Client: The target is a PTS EIIB type-3 domain-containing protein from Lachnospiraceae.

Target sequence: MKRIVLICMSGLSTNLLVNKMKRTAKERGIEAEICAMSELAFTRYEKPTDVLLLGPQVSFRLEEMKQKLCPAGVRVALIEPENFARMDAEAVLQQAMEA

Starting minibinder: SARRALRDLRDFFREVLDHAARRPVPARHLARSFRFQLPEYSNLVNSGASDETRFHFHRLRDAVDRGASAAELLAGARRLVRALERE

Co-folded model of the target and the binder:
């Protein structure tokens, strides 16, 4: 079970992407827990996280999040902007699943 | 609501400005953040915001499209926040 968290500012676009990612994971038999939250909510989130994906809106935080979380074993990455813009859930899920 | 959405936009740029005050942010990361955030509010700003907010909103969008420096982008963000605070 891989735990994937998306950090984005916009609720509507993020919810659509997450729902598509969940459908894709189910269709492919991939064991993943996928959710989205604000950065503030993430500071209070106590569950283990394997992958933190940042939406393009929060690109300004990328280096800080890497410094803060990579030592704890979290892989931090920016969602590829073209895949976010296209709502390409398969590509974003593949990005999250790569070790 | 329209008022809540304008506050969310203000808060986004306040977060950017607070972050940039503590740590330099490359222009490409600012531009990407702004390029993806600003269009989500275009309809709201055009239909429901003050003239001052619309002016600074579109000025900032133009700066992003031109590939402006980090200093220019942050100055534009400051002006937009000031306008949003008067909403």
């Amino acid at each position: 079970m891989k735990r994937i968290v998306l950090i984005c500012m916009s609720g509507l676009s993020t919810n659509l992407l997450v729902n598509k990612m969940k459908r894709t994971a189910k269709e492919r038999g991939i064991e993943a827990e996928i959710c989205a939250m604000s950065e503030l909510a993430f500071t209070r989130y106590e569950k283990p996280t394997d992958v933190l994906l940042l939406g393009p809106q929060v690109s300004f935080r990328l280096e800080e999040m890497k410094q803060k979380l990579c030592p704890a074993g979290v892989r931090v990455a920016l969602i590829e902007p073209e895949n976010f813009a296209r709502m390409d859930a398969e590509a974003v899920l593949q990005q999250a699943m790569e070790a | 609501s329209a008022r809540r959405a304008l506050r969310d936009l203000r808060d986004f740029f306040r977060e950017v400005l607070d972050h940039a005050a503590r740590r330099p942010v490359p222009a490409r990361h600012l531009a990407r953040s702004f390029r993806f955030q600003l269009p989500e509010y275009s309809n709201l700003v055009n239909s429901g915001a003050s003239d001052e907010t619309r002016f600074h909103f579109h000025r900032l969008r133009d700066a992003v499209d031109r590939g402006a420096s980090a200093a220019e982008l942050l100055a534009g963000a400051r002006r937009l926040v000031r306008a949003l605070e008067r909403e």

All structures and binding outcomes here are computed rather than measured.

Where does the binder variant V25N, H29Y, E40H land relative to the starting design?

Consultant: Far below it, with no reliable pose predicted, so the start remains the current lead. Originally, binder Val25 and His29 touch target Phe60 and Ser59 respectively, and binder Glu40 hydrogen-bonds to target Gln57. Any of the three changes could be responsible.

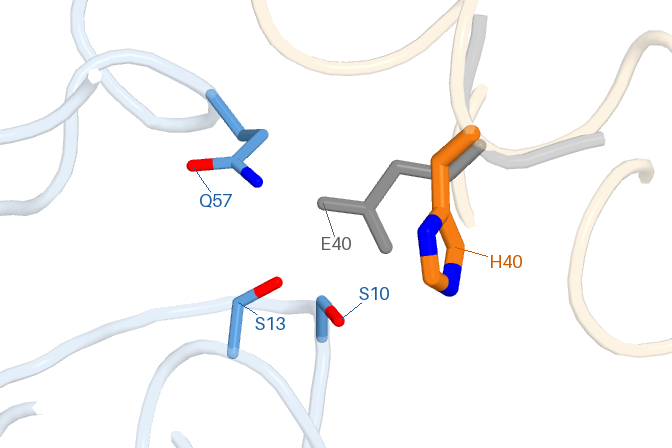
E40H is overlaid on the earlier pose, with the old side chain gray, the new one orange, and target Ser10, Ser13 and Gln57 blue. The close-ups each come from a single predicted structure, whose polar contacts are dashed; the text follows the consensus of the predictions, so the two can differ.

Client: True or false: H19W with R32I would boost affinity.

Consultant: False; predicted affinity goes down. In the binder's first helix, His19 hydrogen-bonds to the target's Glu64 and Phe60 backbone, whereas tryptophan only rests against that patch. In the second helix, Ile32 trades target Leu78 for Pro81.

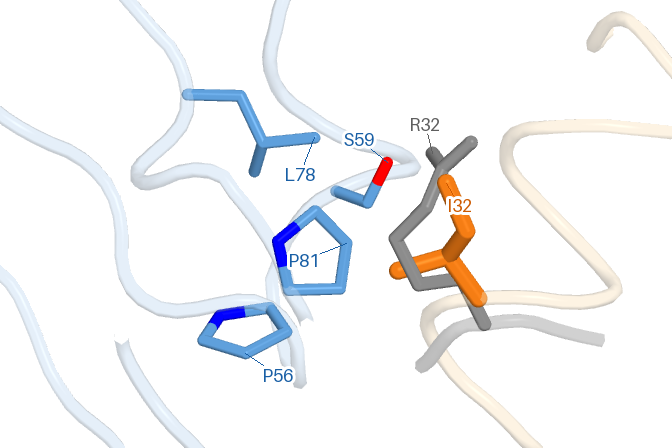
R32I is shown with target Pro56, Ser59, Leu78 and Pro81.

Client: Is the interaction likely to be reinforced by V16L, H19W and F36V?

Consultant: No, it is predicted to be severely undermined, without a dependable pose. Binder Phe36 normally spans target Pro56, Gln57, Pro81 and Phe84, probably beyond valine's reach, while the other mutations alter contacts with target Phe60.

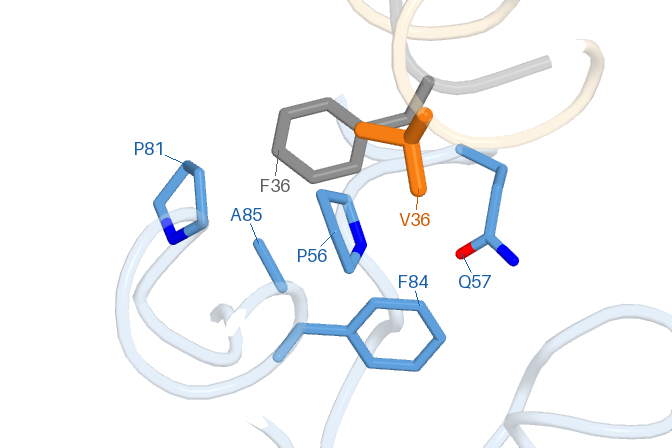
F36V is shown with target Pro56, Gln57, Pro81 and Phe84.

Client: Would H19E with R22M make a stronger or weaker candidate?

Consultant: Much weaker, the predictions suggest, and its placement is uncertain. Binder Arg22 normally forms a salt bridge with target Glu64. Removing that positive charge and adding a negative one nearby may turn attraction into repulsion.

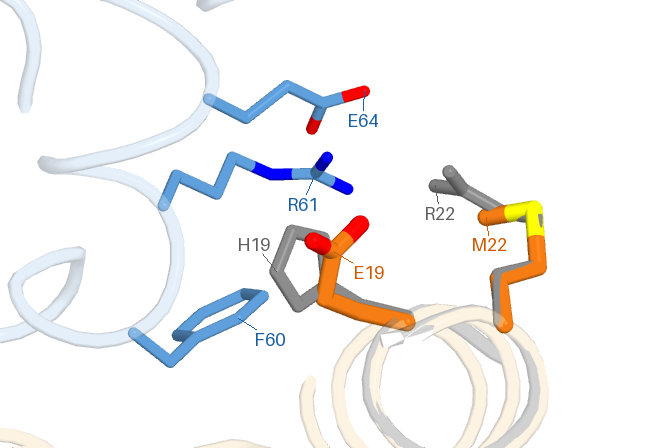
H19E and R22M are overlaid on the earlier pose beside target Phe60, Arg61 and Glu64.

Client: Do V16F, R22N and E40L confer improved recognition?

Consultant: No, predicted recognition worsens sharply, and no clear pose emerges. The side chains bonding to target Glu64 and Gln57 from positions 22 and 40 are gone, and phenylalanine may crowd target Phe60 where valine fits.

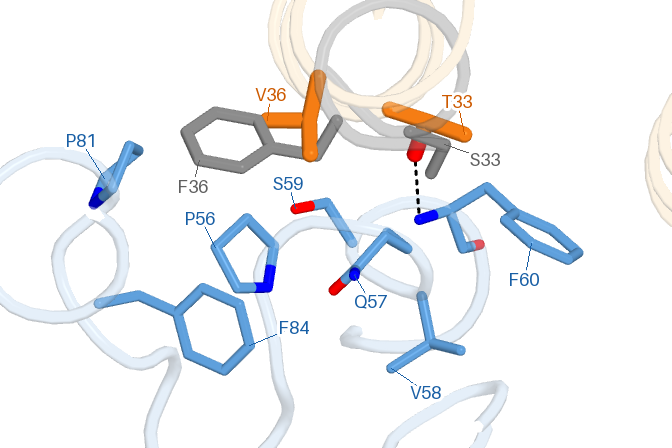
V16F is shown with target Met9 and Phe60.

Client: Where does the S33T, F36V variant land relative to the current lead?

Consultant: Far below it in predicted binding. Binder Ser33 hydrogen-bonds to the target backbone at Gln57, Ser59 and Phe60. Threonine keeps only the last bond, perhaps hindered by its extra methyl, and binder Val36 loses target Pro81 and Phe84.

Client: Please restate those last two in their proper order, starting with S33T and F36V.

Consultant: The whole account follows in order.

Client: The target is a PTS EIIB type-3 domain-containing protein from Lachnospiraceae, and the sequences are as above. S33T with F36V precedes the V16F variant, and between them comes H19W with R32N. True or false: that pair would boost affinity.

Consultant: False; predicted affinity falls steeply. Binder Trp19 keeps the backbone bond to target Phe60 but loses the bond to target Glu64, and the shorter Asn32 only grazes the target.

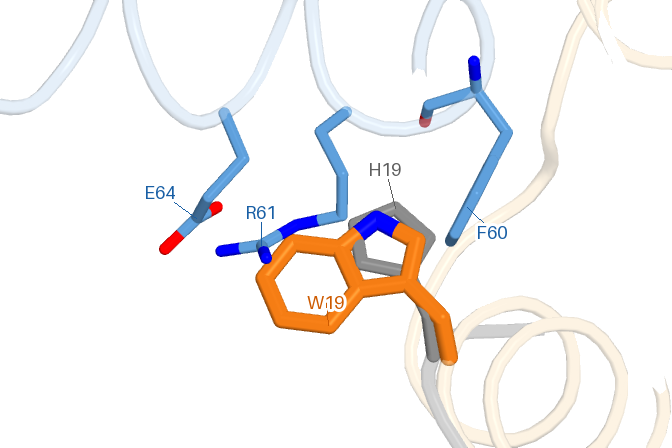
H19W is shown with target Phe60, Arg61 and Glu64.

Client: So is the interaction likely to be reinforced by V16F, R22N and E40L?

Consultant: No, it is predicted to be greatly undermined, and the current lead stands.

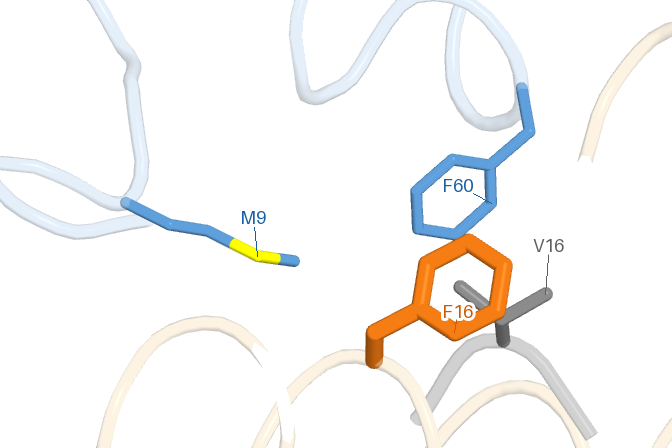
V16F is shown with target Met9 and Phe60.

Client: Would F12S, E15Q and H19Y make a stronger or weaker candidate?

Consultant: Weaker, as modelled. Binder Ser12 retains only target Met9, neutral Gln15 gives up the salt bridge to target Arg61, and binder Tyr19 lacks histidine's hydrogen bonds.

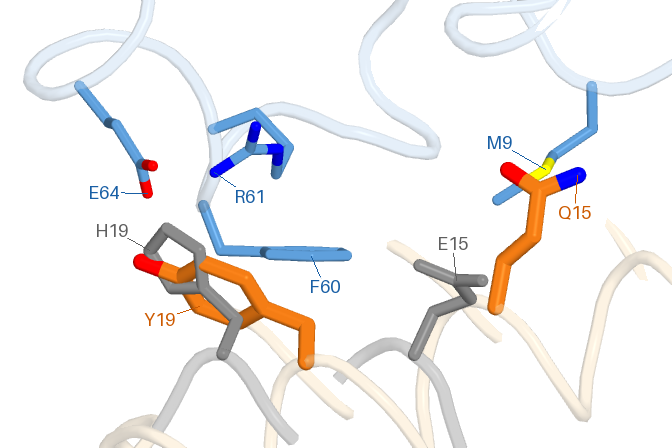
H19Y and E15Q are shown with target Met9, Phe60, Arg61 and Glu64.

Client: Do F12Y and R32D confer improved recognition?

Consultant: No; predicted recognition is about unchanged, and neither is kept. Binder Tyr12 gains a hydrogen bond to the target's Gln57 backbone, possibly offsetting the packing lost with binder Asp32.

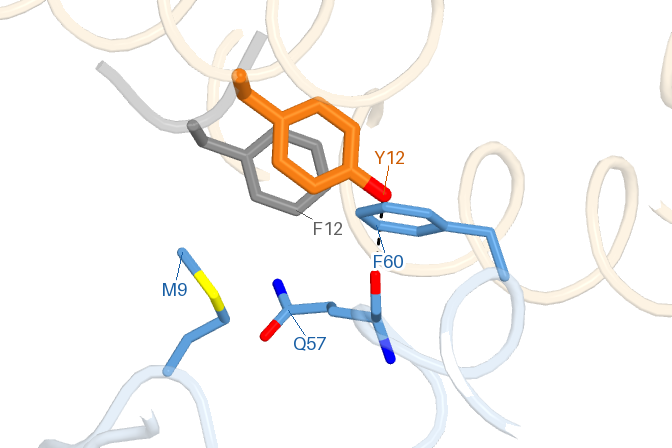
F12Y is shown with target Met9, Gln57 and Phe60.

Client: Where does the S33E, Q37H, E40D variant land?

Consultant: Far below the current lead, with no reliable pose predicted. All three original residues contact target Gln57, and glutamate is probably too large for serine's place against the target backbone.

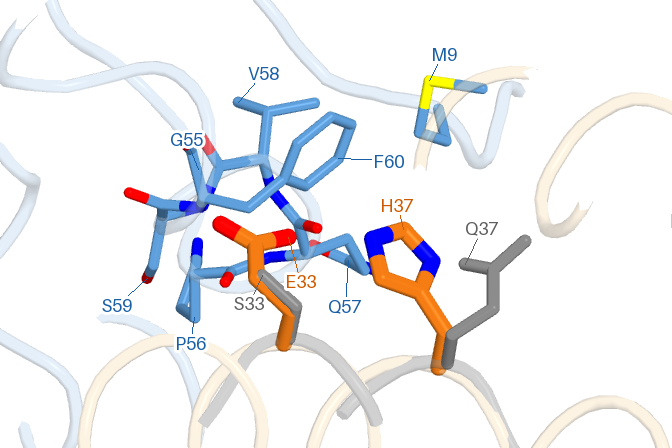
S33E and Q37H are overlaid on the earlier pose beside target Met9, Gln57, Ser59 and Phe60.

Client: True or false: V25L with F36V would boost affinity.

Consultant: False; predicted affinity drops sharply, and the pose is unresolved. Losing the aromatic ring is a plausible cause, though a larger loop residue beside target Phe60 could contribute.

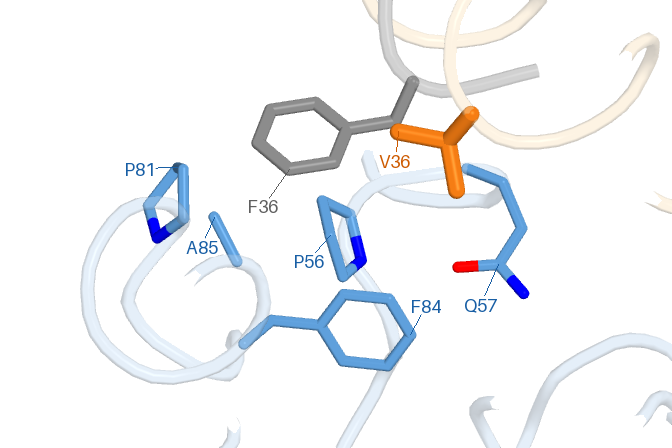
F36V is shown with target Pro56, Gln57, Pro81 and Phe84.

Client: Is the interaction likely to be reinforced by R23K, H29N and E40D?

Consultant: Yes, reinforcement is predicted, and this becomes the current lead. Binder Lys23 and Asn29 preserve their predecessors' contacts, Asp40 loses the bond to target Gln57, and binder Arg32 gains one to target Ser59. These contacts do not clearly explain the gain.

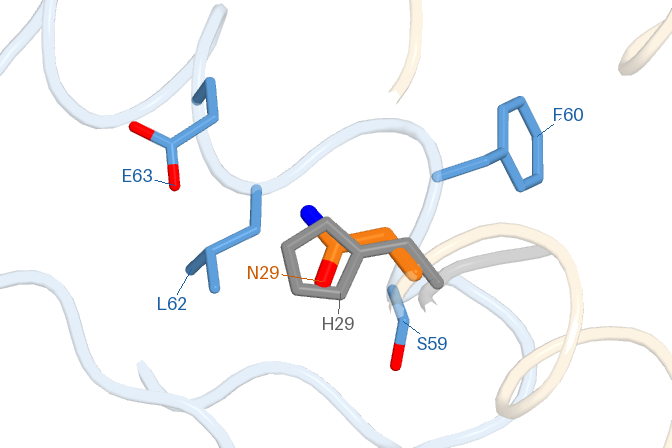
H29N is shown with target Ser59, Phe60, Leu62 and Glu63.

Client: Would V16P with H19Y make a stronger or weaker candidate?

Consultant: Far weaker in the predictions, with no trustworthy pose. Proline may distort the first helix beside target Phe60, and tyrosine may not reproduce histidine's hydrogen bonds.

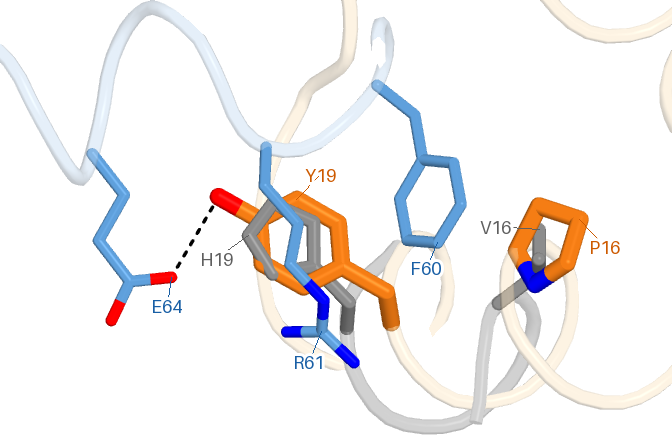
H19Y and V16P are shown with target Phe60, Arg61 and Glu64.

Client: Do H19W and N29S confer improved recognition?

Consultant: No, predicted recognition worsens greatly. Binder Trp19 lacks both of histidine's hydrogen bonds, and Ser29 loses target Ser59. The salt bridge to target Arg61 also disappears.

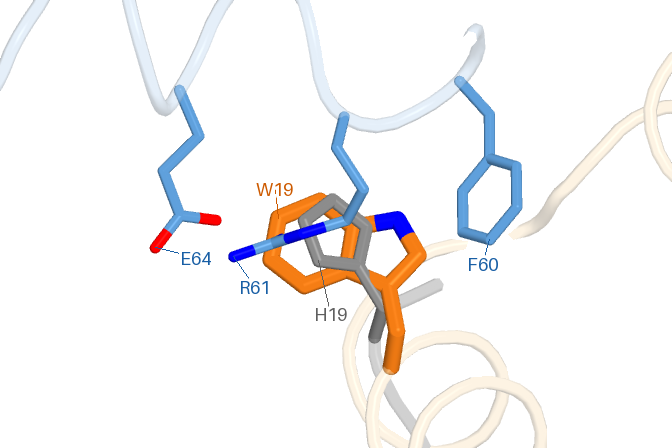
H19W is shown with target Phe60, Arg61 and Glu64.

Client: Where does the F12N, Q37I variant land?

Consultant: Above the current lead in predicted binding, so it takes over. Binder Asn12 keeps target Met9 and hydrogen-bonds to the target's Ser10 backbone. Binder Ile37 keeps target Gln57 and adds Met9, a suitable nonpolar partner. Either mutation could be helping.

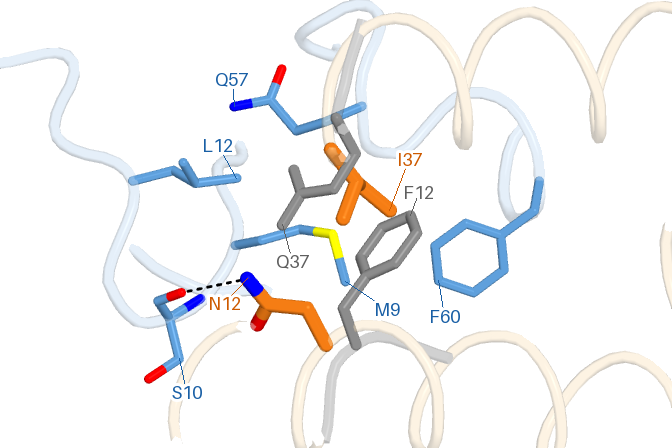
F12N and Q37I are shown with target Met9, Ser10 and Gln57.

Client: True or false: R32I with P39G would boost affinity.

Consultant: True, predicted affinity goes up, and both carry forward. Binder Ile32 again trades target Leu78 for Pro81. Binder Gly39 makes no steady contact, but removing proline may let the second helix settle: Phe36 reaches target Ala85, and Asp40 engages target Leu12 and Gln57. R32I fares worse alongside H19W, so it cannot take sole credit.

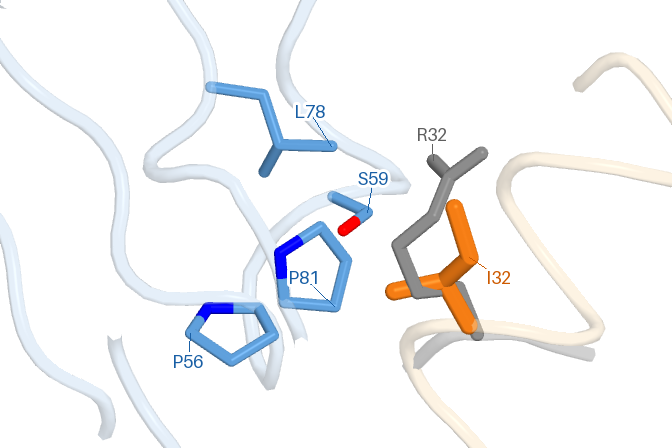
R32I is shown with target Pro56, Ser59, Leu78 and Pro81.

Client: Is the interaction likely to be reinforced by N29R and E52A?

Consultant: No, it is predicted to stay about level, so the current lead stands. Binder Arg29 adds a salt bridge to target Glu63, while position 52 in the third helix has no steady contact. The contacts leave the lack of benefit unexplained.

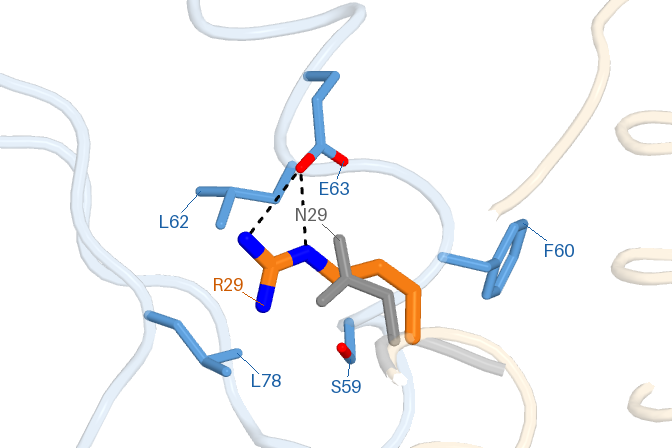
N29R is shown with target Ser59 and Glu63.

Client: Would R22Y, S33D and I37G make a stronger or weaker candidate?

Consultant: Much weaker, as modelled, and the pose shifts. Binder Asp33 loses serine's backbone bonds, Tyr22 forfeits the salt bridge to target Glu64, and Gly37 has no side chain to offer target Met9.

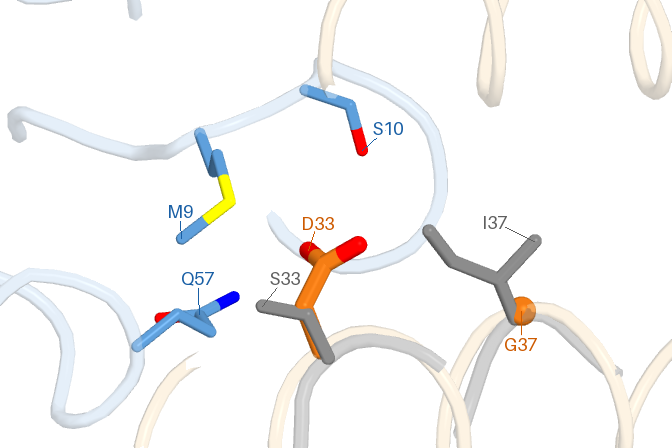
S33D and I37G are shown with target Met9, Ser10 and Gln57, with the old binder overlaid on the new pose.

Client: Do R35H and F36G confer improved recognition?

Consultant: No, predicted recognition worsens. Binder Arg35 only brushes target Pro81, so losing the broad packing of binder Phe36 is the likelier cause.

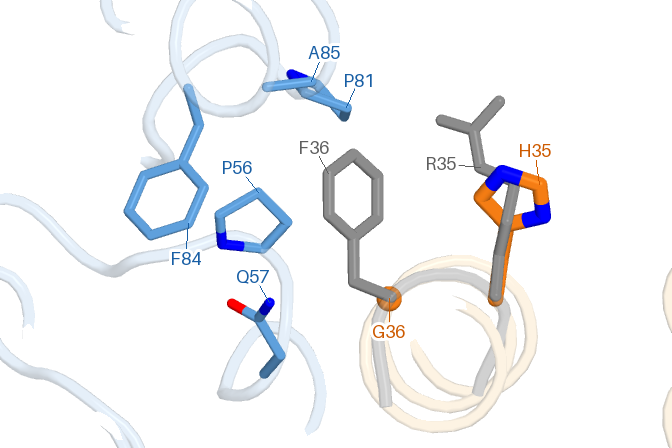
F36G and R35H are shown with target Pro56, Gln57, Pro81, Phe84 and Ala85.

Client: Which design is best overall?

Consultant: The one carrying F12N, R23K, H29N, R32I, Q37I, P39G and E40D. It is predicted to bind far better than the start, with a confidently modelled interface.

Final sequence: SARRALRDLRDNFREVLDHAARKPVPARNLAISFRFILGDYSNLVNSGASDETRFHFHRLRDAVDRGASAAELLAGARRLVRALERE

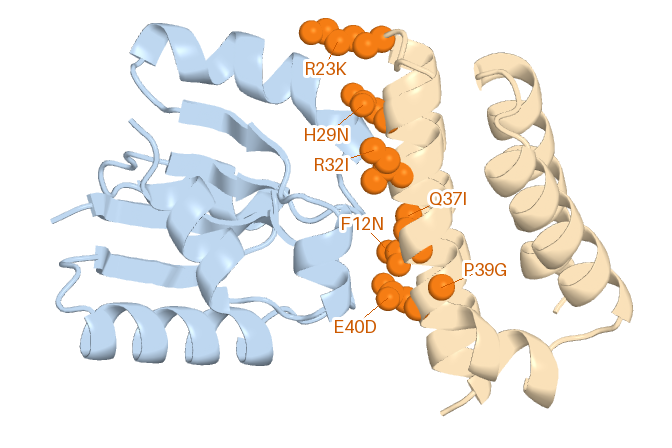
The final complex shows the target in pale blue, the binder in pale orange, and the changed side chains as orange spheres.

Client: What does this target want from a binder?

Consultant: The predictions favor binder His19 bonding to target Phe60 and Glu64, a small Ser33 against the target backbone, and aromatic Phe36 across the target's Pro56, Pro81 and Phe84 patch. Every variant replacing one of these fares worse, although always with other mutations present.

Around that core, they favor binder valines 16 and 25 beside target Phe60, and binder Glu15 and Arg22 paired with target Arg61 and Glu64. Binder positions 12, 29, 32, 37 and 40 allow more change, and the best design has isoleucines at 32 and 37 and no proline at 39. The predictions discourage bulk or charge at 33, large aromatics at 19, and small side chains at 36.